The target is a macro domain-containing protein from Gemmatimonadota.

Target sequence: MIRVCIDDLAFFDGEAIVRPVNEDLGATTPLLRRLELAAGTQLHNQIRLQEPLPVGAAIVTSAGELSVELLVHAVVMGRTEPVTADTVRRALTSALQRVTSWQIKNVAIPPFGLGAGNLEIDESAQVMLSVIGQHMRGARYPEEITLIAETPEEERVLAAALQRSGL

Starting minibinder: MLKEKFKKLFSEGRLEKIEEILEENNVELPEEVVDKIVEFAGPNSIFVLDVDDEYVTFTIIKQTEEGRQKAELKIKKKN

Here is the predicted structure of the unmutated complex.
């Protein structure tokens, strides 16, 4: 089951959050920075132990002080590879594979690849729903995805893309 | 010794970072602690290293088909 809502990602109380990151596992937007700060020093220490990852990779960590148990970090950009539809596709594909291997039943996902010079919400939504649709055809997990928008416009675009996908 | 037993679990780069944190905090891992970490860990494992005034705490969370399991190992800092 897939739903769209407006909410604060940091307060999602399901099992996991998937978040887009750069190659050093750092936040790519101010909202994602706030999520990182809410998770606290335990998350920082886990990231400190991690080597830089290639664009398109994903890893799982504990979520520190967040309400969820796990974070799935999906690398959407690096120093030499900017955000594109392709980097978003690769990163989200990898993240959902981790969701499956960790048997995560319910997960929150924000729009991937937004920001100045990056994707617009309609392109992000189209790529994300394409990847989610491909994953769900063969995978037992996740059972529920919540697409969390920050604005009413993001919510409307995501909801329209979801309806068009038939998911 | 640490390097040899942990090569099964960690890349060389990650092992160097673990060693740095242990050295900064005057911690040596007893051999029995290293053995417990190697014995418990699996292919789907998260390693959390936490530091407070008295302890370095190594937490391992792993996912198996039967469920999620956790082990916590506290190691007292040398003065």
């Amino acid at each position: 089951m897939i739903r769209v809502c407006i909410d604060d990602l940091a307060f999602f109380d399901g099992e996991a959050i998937v978040r887009p990151v750069n190659e050093d596992l750092g936040a790519t937007t101010p909202l994602l920075r706030r999520l990182e700060l809410a998770a606290g020093t335990q998350l920082h220490n886990q990231i400190r132990l991690q080597e830089p990852l290639p664009v398109g990779a994903a890893i799982v960590t504990s979520a520190g002080e967040l309400s969820v148990e796990l974070l799935v970090h999906a690398v959407v950009m690096g120093r030499t590879e900017p955000v594109t539809a392709d980097t978003v596709r690769r990163a989200l594909t990898s993240a959902l594979q981790r969701v499956t291997s960790w048997q995560i039943k319910n997960v929150a996902i924000p729009p991937f690849g937004l920001g100045a010079g990056n994707l617009e919400i309609d392109e992000s939504a189209q790529v994300m729903l394409s990847v989610i649709g491909q994953h769900m055809r063969g995978a037992r997990y996740p059972e529920e995805i919540t697409l969390i928008a920050e604005t009413p416009e993001e919510e409307r675009v995501l909801a329209a893309a979801l309806q068009r996908s038939g998911l | 010794m640490l390097k040899e037993k942990f090569k099964k679990l960690f890349s060389e780069g990650r092992l160097e970072k673990i060693e740095e944190i242990l050295e900064e905090n005057n911690v040596e891992l007893p051999e029995e602690v290293v053995d417990k970490i190697v014995e418990f860990a699996g292919p789907n494992s998260i390693f959390v290293l936490d530091v407070d005034d008295e302890y370095v705490t190594f937490t391992i969370i792993k996912q198996t088909e039967e469920g999620r399991q956790k082990a916590e190992l506290k190691i007292k800092k040398k003065n």

Every structure and outcome here is a model's prediction, with no laboratory measurement behind it.

The first step makes Q63N in the starting binder, our initial reference. Q63, on strand 2, rests against target W102. The mutation is predicted to be harmful and is dropped. N63 still meets W102 and hydrogen-bonds to the backbone of target S101, but binder N44 loses its contact with W102. The shorter amide may unsettle the fit around that tryptophan.

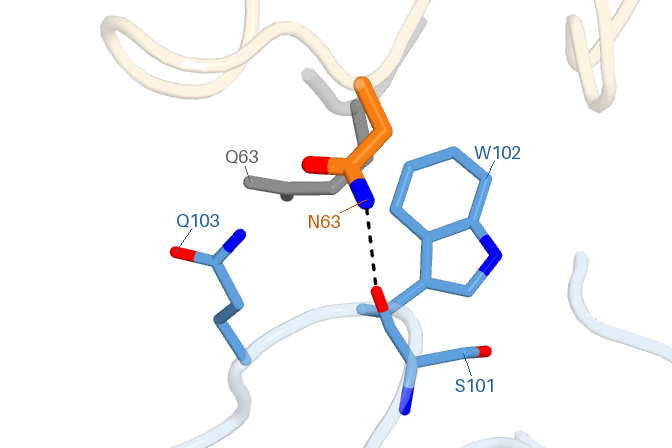
Q63N is shown with the old side chain in gray, the new one in orange, and target S101, W102 and Q103 in blue. Throughout, dashed lines are the polar contacts of just the one model drawn; only those that persist from model to model count as bonds in the text.

Next comes L49A on strand 1, where the binder's leucine lies against a target leucine also numbered 49. This variant scores below the reference and is set aside. The alanine only grazes target N45 and L49, while binder I21 and N44 lose their packing on target R48 and W102, respectively. Reduced hydrophobic bulk may alter how the binder sits.

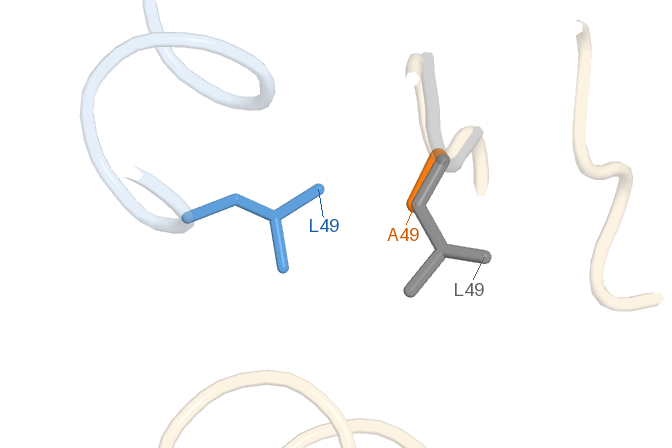
The binder's L49A mutation is shown beside target L49.

R14Q changes a helix 2 arginine that only brushes target L49, Q50 and E51. The calculation favors it, and it becomes the reference. Q14 touches the same residues just as lightly, and binder I21 and L49 no longer pack against target L49, so the contacts do not explain the gain.

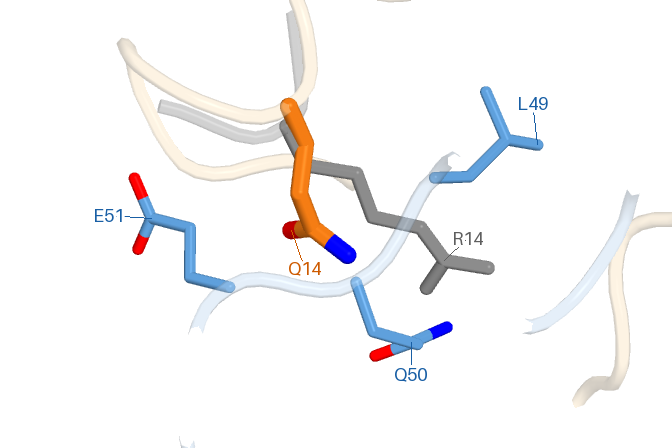
R14Q is shown with target L49, Q50 and E51.

Q14H then replaces that lightly engaged glutamine. By the model, the variant is less likely to bind, so Q14 stays. The histidine lies against target Q50 and E51 and hydrogen-bonds to the E51 backbone. The cause of the decline is unclear, but extra contacts evidently do not guarantee a better prediction.

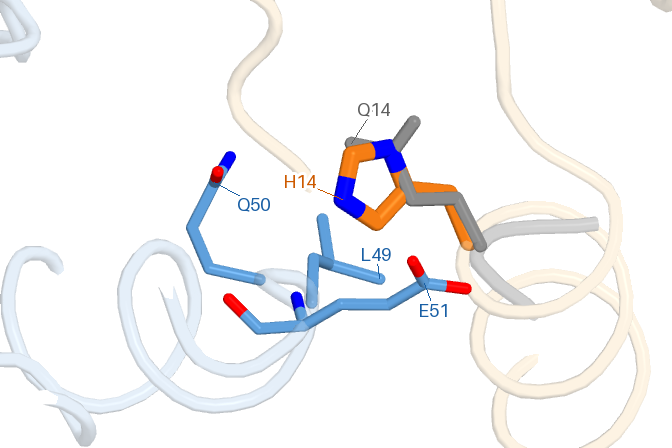
Q14H is shown with target L49, Q50 and E51.

R68D reverses a charge on strand 3. The arginine forms salt bridges with target E15 and E69, leans on target W102 and hydrogen-bonds to its backbone. The mutation is predicted to be strongly deleterious and is discarded. The model can no longer place the binder with confidence, plausibly because aspartate cannot reach the old partners and brings a negative charge toward two glutamates.

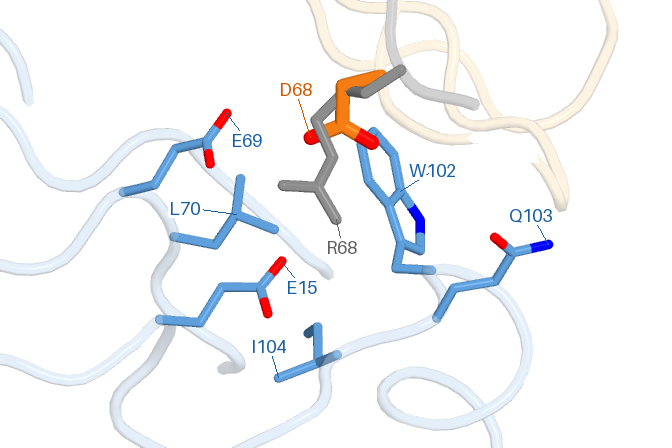
R68D, laid onto the earlier design's pose, is shown with target E15, E69 and W102 and their neighbors.

M1S+G13Y pairs a change at the N-terminus, which has no lasting target contact, with one in helix 2, where the G13 backbone hydrogen-bonds to target E51. The pair scores above the reference, and both mutations are carried forward alongside R14Q. Y13 spreads across target L49, Q50 and E51, while S1 stays unengaged and binder K17 loses its hydrogen bond to the target Q50 backbone. The broad aromatic ring offers a plausible explanation, though this step cannot separate the two mutations.

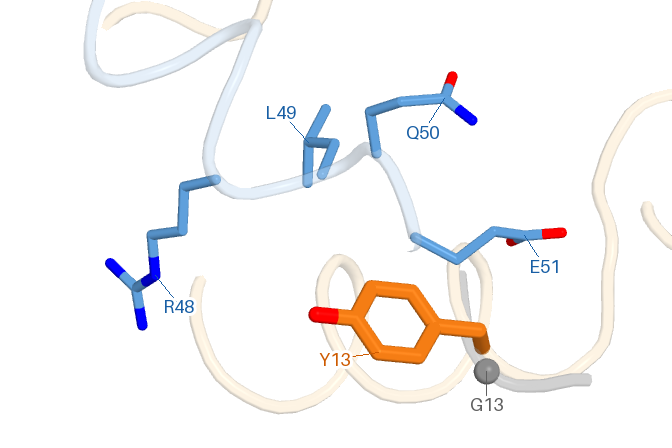
G13Y is shown with target R48, L49, Q50 and E51.

In L15A+T64D, the helix 2 leucine has no persistent target contact, and the strand 2 threonine just reaches target Q103. The calculation disfavors the combination, leaving the reference as it is. Neither position changes its contacts much, but the salt bridge from binder E24 to target R48 disappears. Either mutation could be responsible.

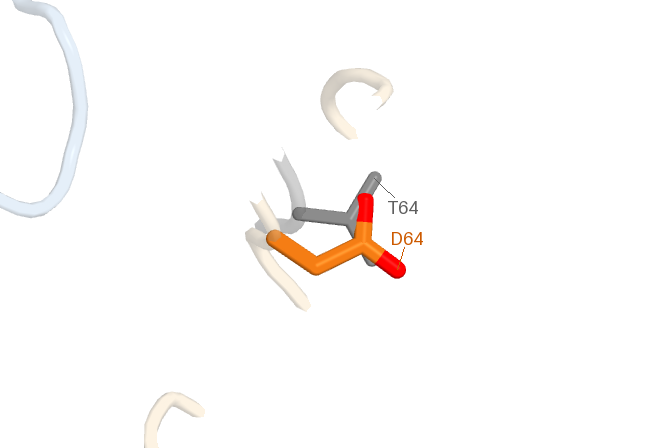
T64D, from L15A+T64D, is shown with no target residue near enough to draw.

The following step makes T64D alone, again replacing the threonine that skims target Q103. It is predicted to be neutral and is not adopted. D64 remains peripheral, and binder D50 gains a hydrogen bond to target Q42. This points to L15A, alone or in combination, as the problem in the previous step, perhaps because the leucine helps hold helix 2 in place within the binder.

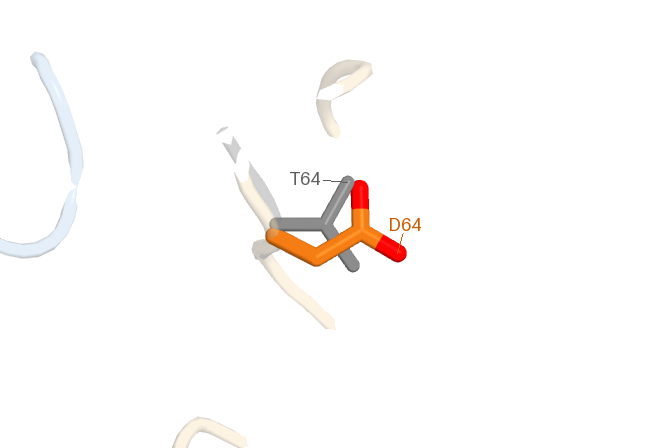
The single mutation T64D is shown with no target residue close enough to include.

S11H+E24Q alters two polar contacts: loop residue S11 hydrogen-bonds to target E51, and E24, on helix 2, pairs with target R48. Together the mutations are predicted to be harmful, and neither is kept. H11 preserves the hydrogen bond, whereas Q24 hardly reaches R48. Losing the charge pair may matter, but so may the larger histidine.

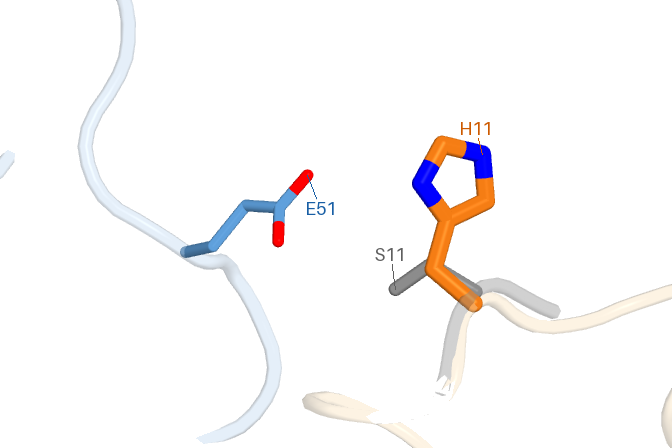
S11H is shown with target E51.

Q63Y replaces a glutamine that, in the current reference, both contacts target W102 and hydrogen-bonds to target Q103. The variant scores far below the reference and is rejected. Y63 still meets W102 but lacks the bond to Q103. Binder R68 loses both its interactions with W102, binder I46 trades target V60 for S62, and binder Y13 picks up target P52. With asparagine also disfavored, this site seems to suit glutamine's particular size, which leaves room for other binder residues to engage W102.

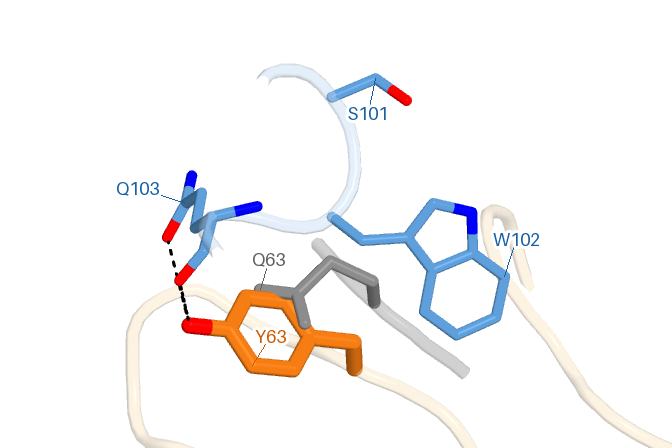
Q63Y is shown with target S101, W102 and Q103.

L49Y+R68Y introduces two tyrosines. Binder L49 now only grazes target N45 and L49, while R68 engages target E15, E69 and W102. The model finds this variant much less likely to bind, so the reference stands. Y49 packs against target N45 and L49 and hydrogen-bonds to N45. Y68 lies against target E69, L70 and W102 but cannot form salt bridges. Binder K70 pairs with E69 instead, while binder K17 and N44 lose packing. Given R68D, the missing arginine is a likely cause, although the pair does not isolate it.

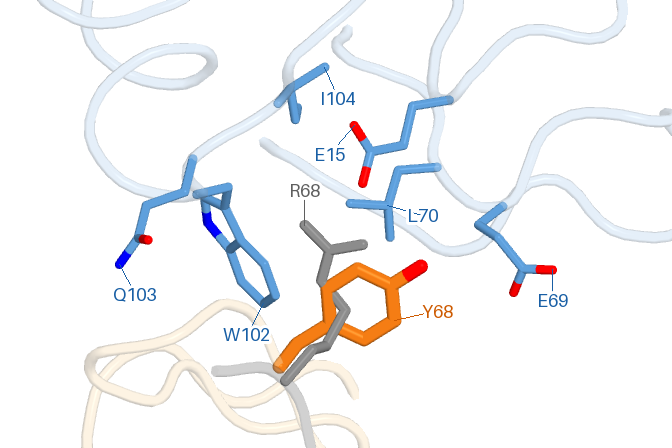
R68Y, from L49Y+R68Y, is shown with target residues including E15, E69, L70 and W102.

Y13A removes the ring that covers target L49, Q50 and E51. It is predicted to be deleterious, and the tyrosine is retained. A13 packs only against E51, and new hydrogen bonds from binder Q14 and K17 to the target backbone do not compensate. Because S1 is unchanged, this step shows that the tyrosine itself contributes, probably through its wide contact surface.

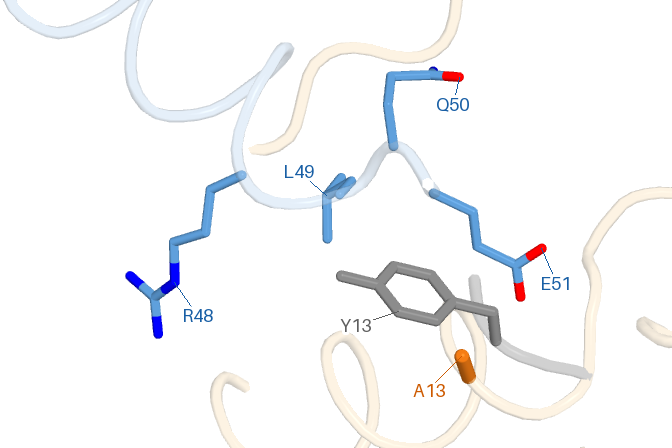
Y13A is shown with target R48, L49, Q50 and E51.

K76P changes a strand 3 lysine that has no stable contact with the target. The mutation is predicted to be harmless but is not carried forward. P76 is equally uninvolved. Proline often disrupts strands, and may be tolerated here because the position is close to the end of the chain.

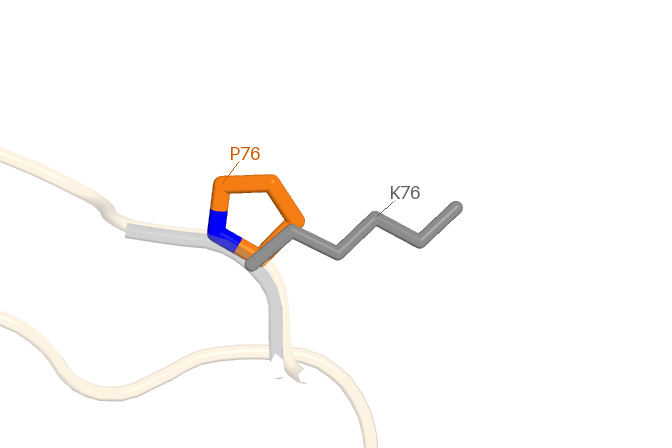
K76P is shown with no target residue in drawing range.

E20K+V38I changes a helix 2 glutamate that lightly touches target R48 and a helix 3 valine with no regular target partner. The pair scores about level with the reference, which is kept. Neither new residue holds a target contact. Binder D50 gains a hydrogen bond to target Q42, and binder E24 loses its salt bridge to R48, suggesting that this bridge is dispensable or that its loss can be offset.

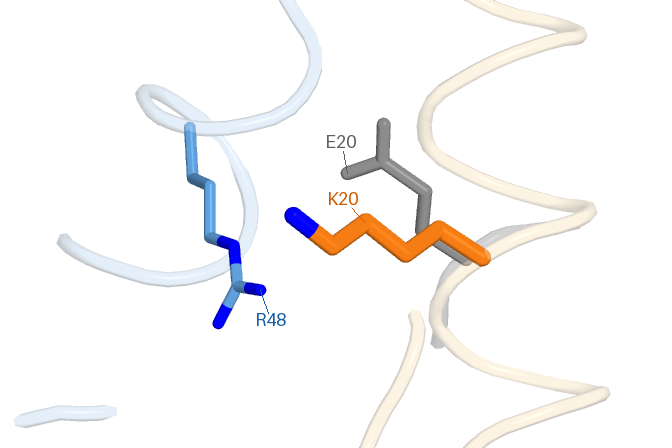
E20K is shown with target R48.

Y13K+Q14I changes neighboring residues facing target L49, Q50 and E51, which the tyrosine covers and the glutamine only brushes. The calculation strongly disfavors the pair, and it is dropped. I14 settles against target L49 and Q50, but K13 scarcely reaches E51. Binder K17 bonds to the backbone of target R48, while the E24 salt bridge is lost. Removing the ring probably accounts for part of the decline, as in Y13A, though the isoleucine may add to it.

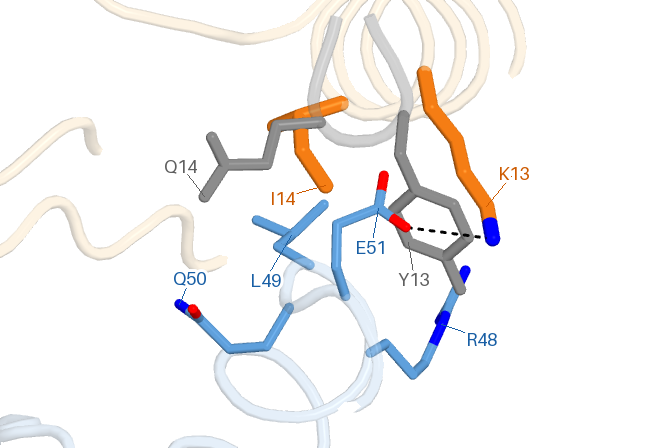
Y13K+Q14I is shown with target R48, L49, Q50 and E51.

R68Y, on its own, replaces the arginine that bridges target E15 and E69 and grips target W102. It is predicted to be very harmful and is not kept. Y68 rests on target L70 and W102, but both salt bridges and the hydrogen bond to the W102 backbone are gone, as is binder N44's packing. New contacts from binder D50, Q63 and T64 do not rescue it. This mutation is enough to account for the large decline with L49Y+R68Y, and together with R68D it suggests that the site needs a long, positively charged side chain.

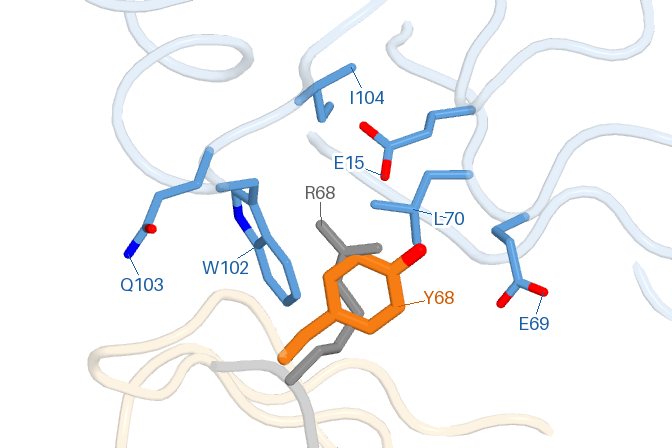
The single mutation R68Y is shown with target residues including E15, E69, L70 and W102.

The best design overall is M1S+G13Y+R14Q. It scores far above the starting binder, and the model is confident in its interface.

Final sequence: SLKEKFKKLFSEYQLEKIEEILEENNVELPEEVVDKIVEFAGPNSIFVLDVDDEYVTFTIIKQTEEGRQKAELKIKKKN

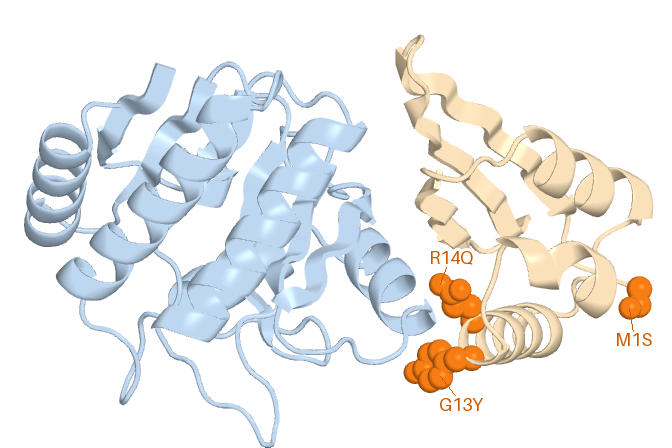
The final complex is shown with the target in pale blue, the binder in pale orange and the side chains that differ from the start as orange spheres.

The predictions favor a binder that engages two patches on this target. Around target W102, they favor arginine at binder position 68, pairing with target E15 and E69, and glutamine at 63, reaching target W102 and Q103. Binder N44 and I46 also surround the tryptophan, though neither is varied here. Along target residues 48 to 51, they favor tyrosine's broad ring at binder position 13, and glutamine over arginine or histidine at 14. Binder S11, K17, I21 and E24 complete this patch, but their individual importance is unresolved.

The calculations also support keeping leucine at binder position 49 and probably at 15, while positions 64 and 76 tolerate the mutations tried. The changes to avoid are an acidic or aromatic residue at 68, a shorter or bulkier one at 63, and loss of the ring at 13, even when new contacts appear elsewhere.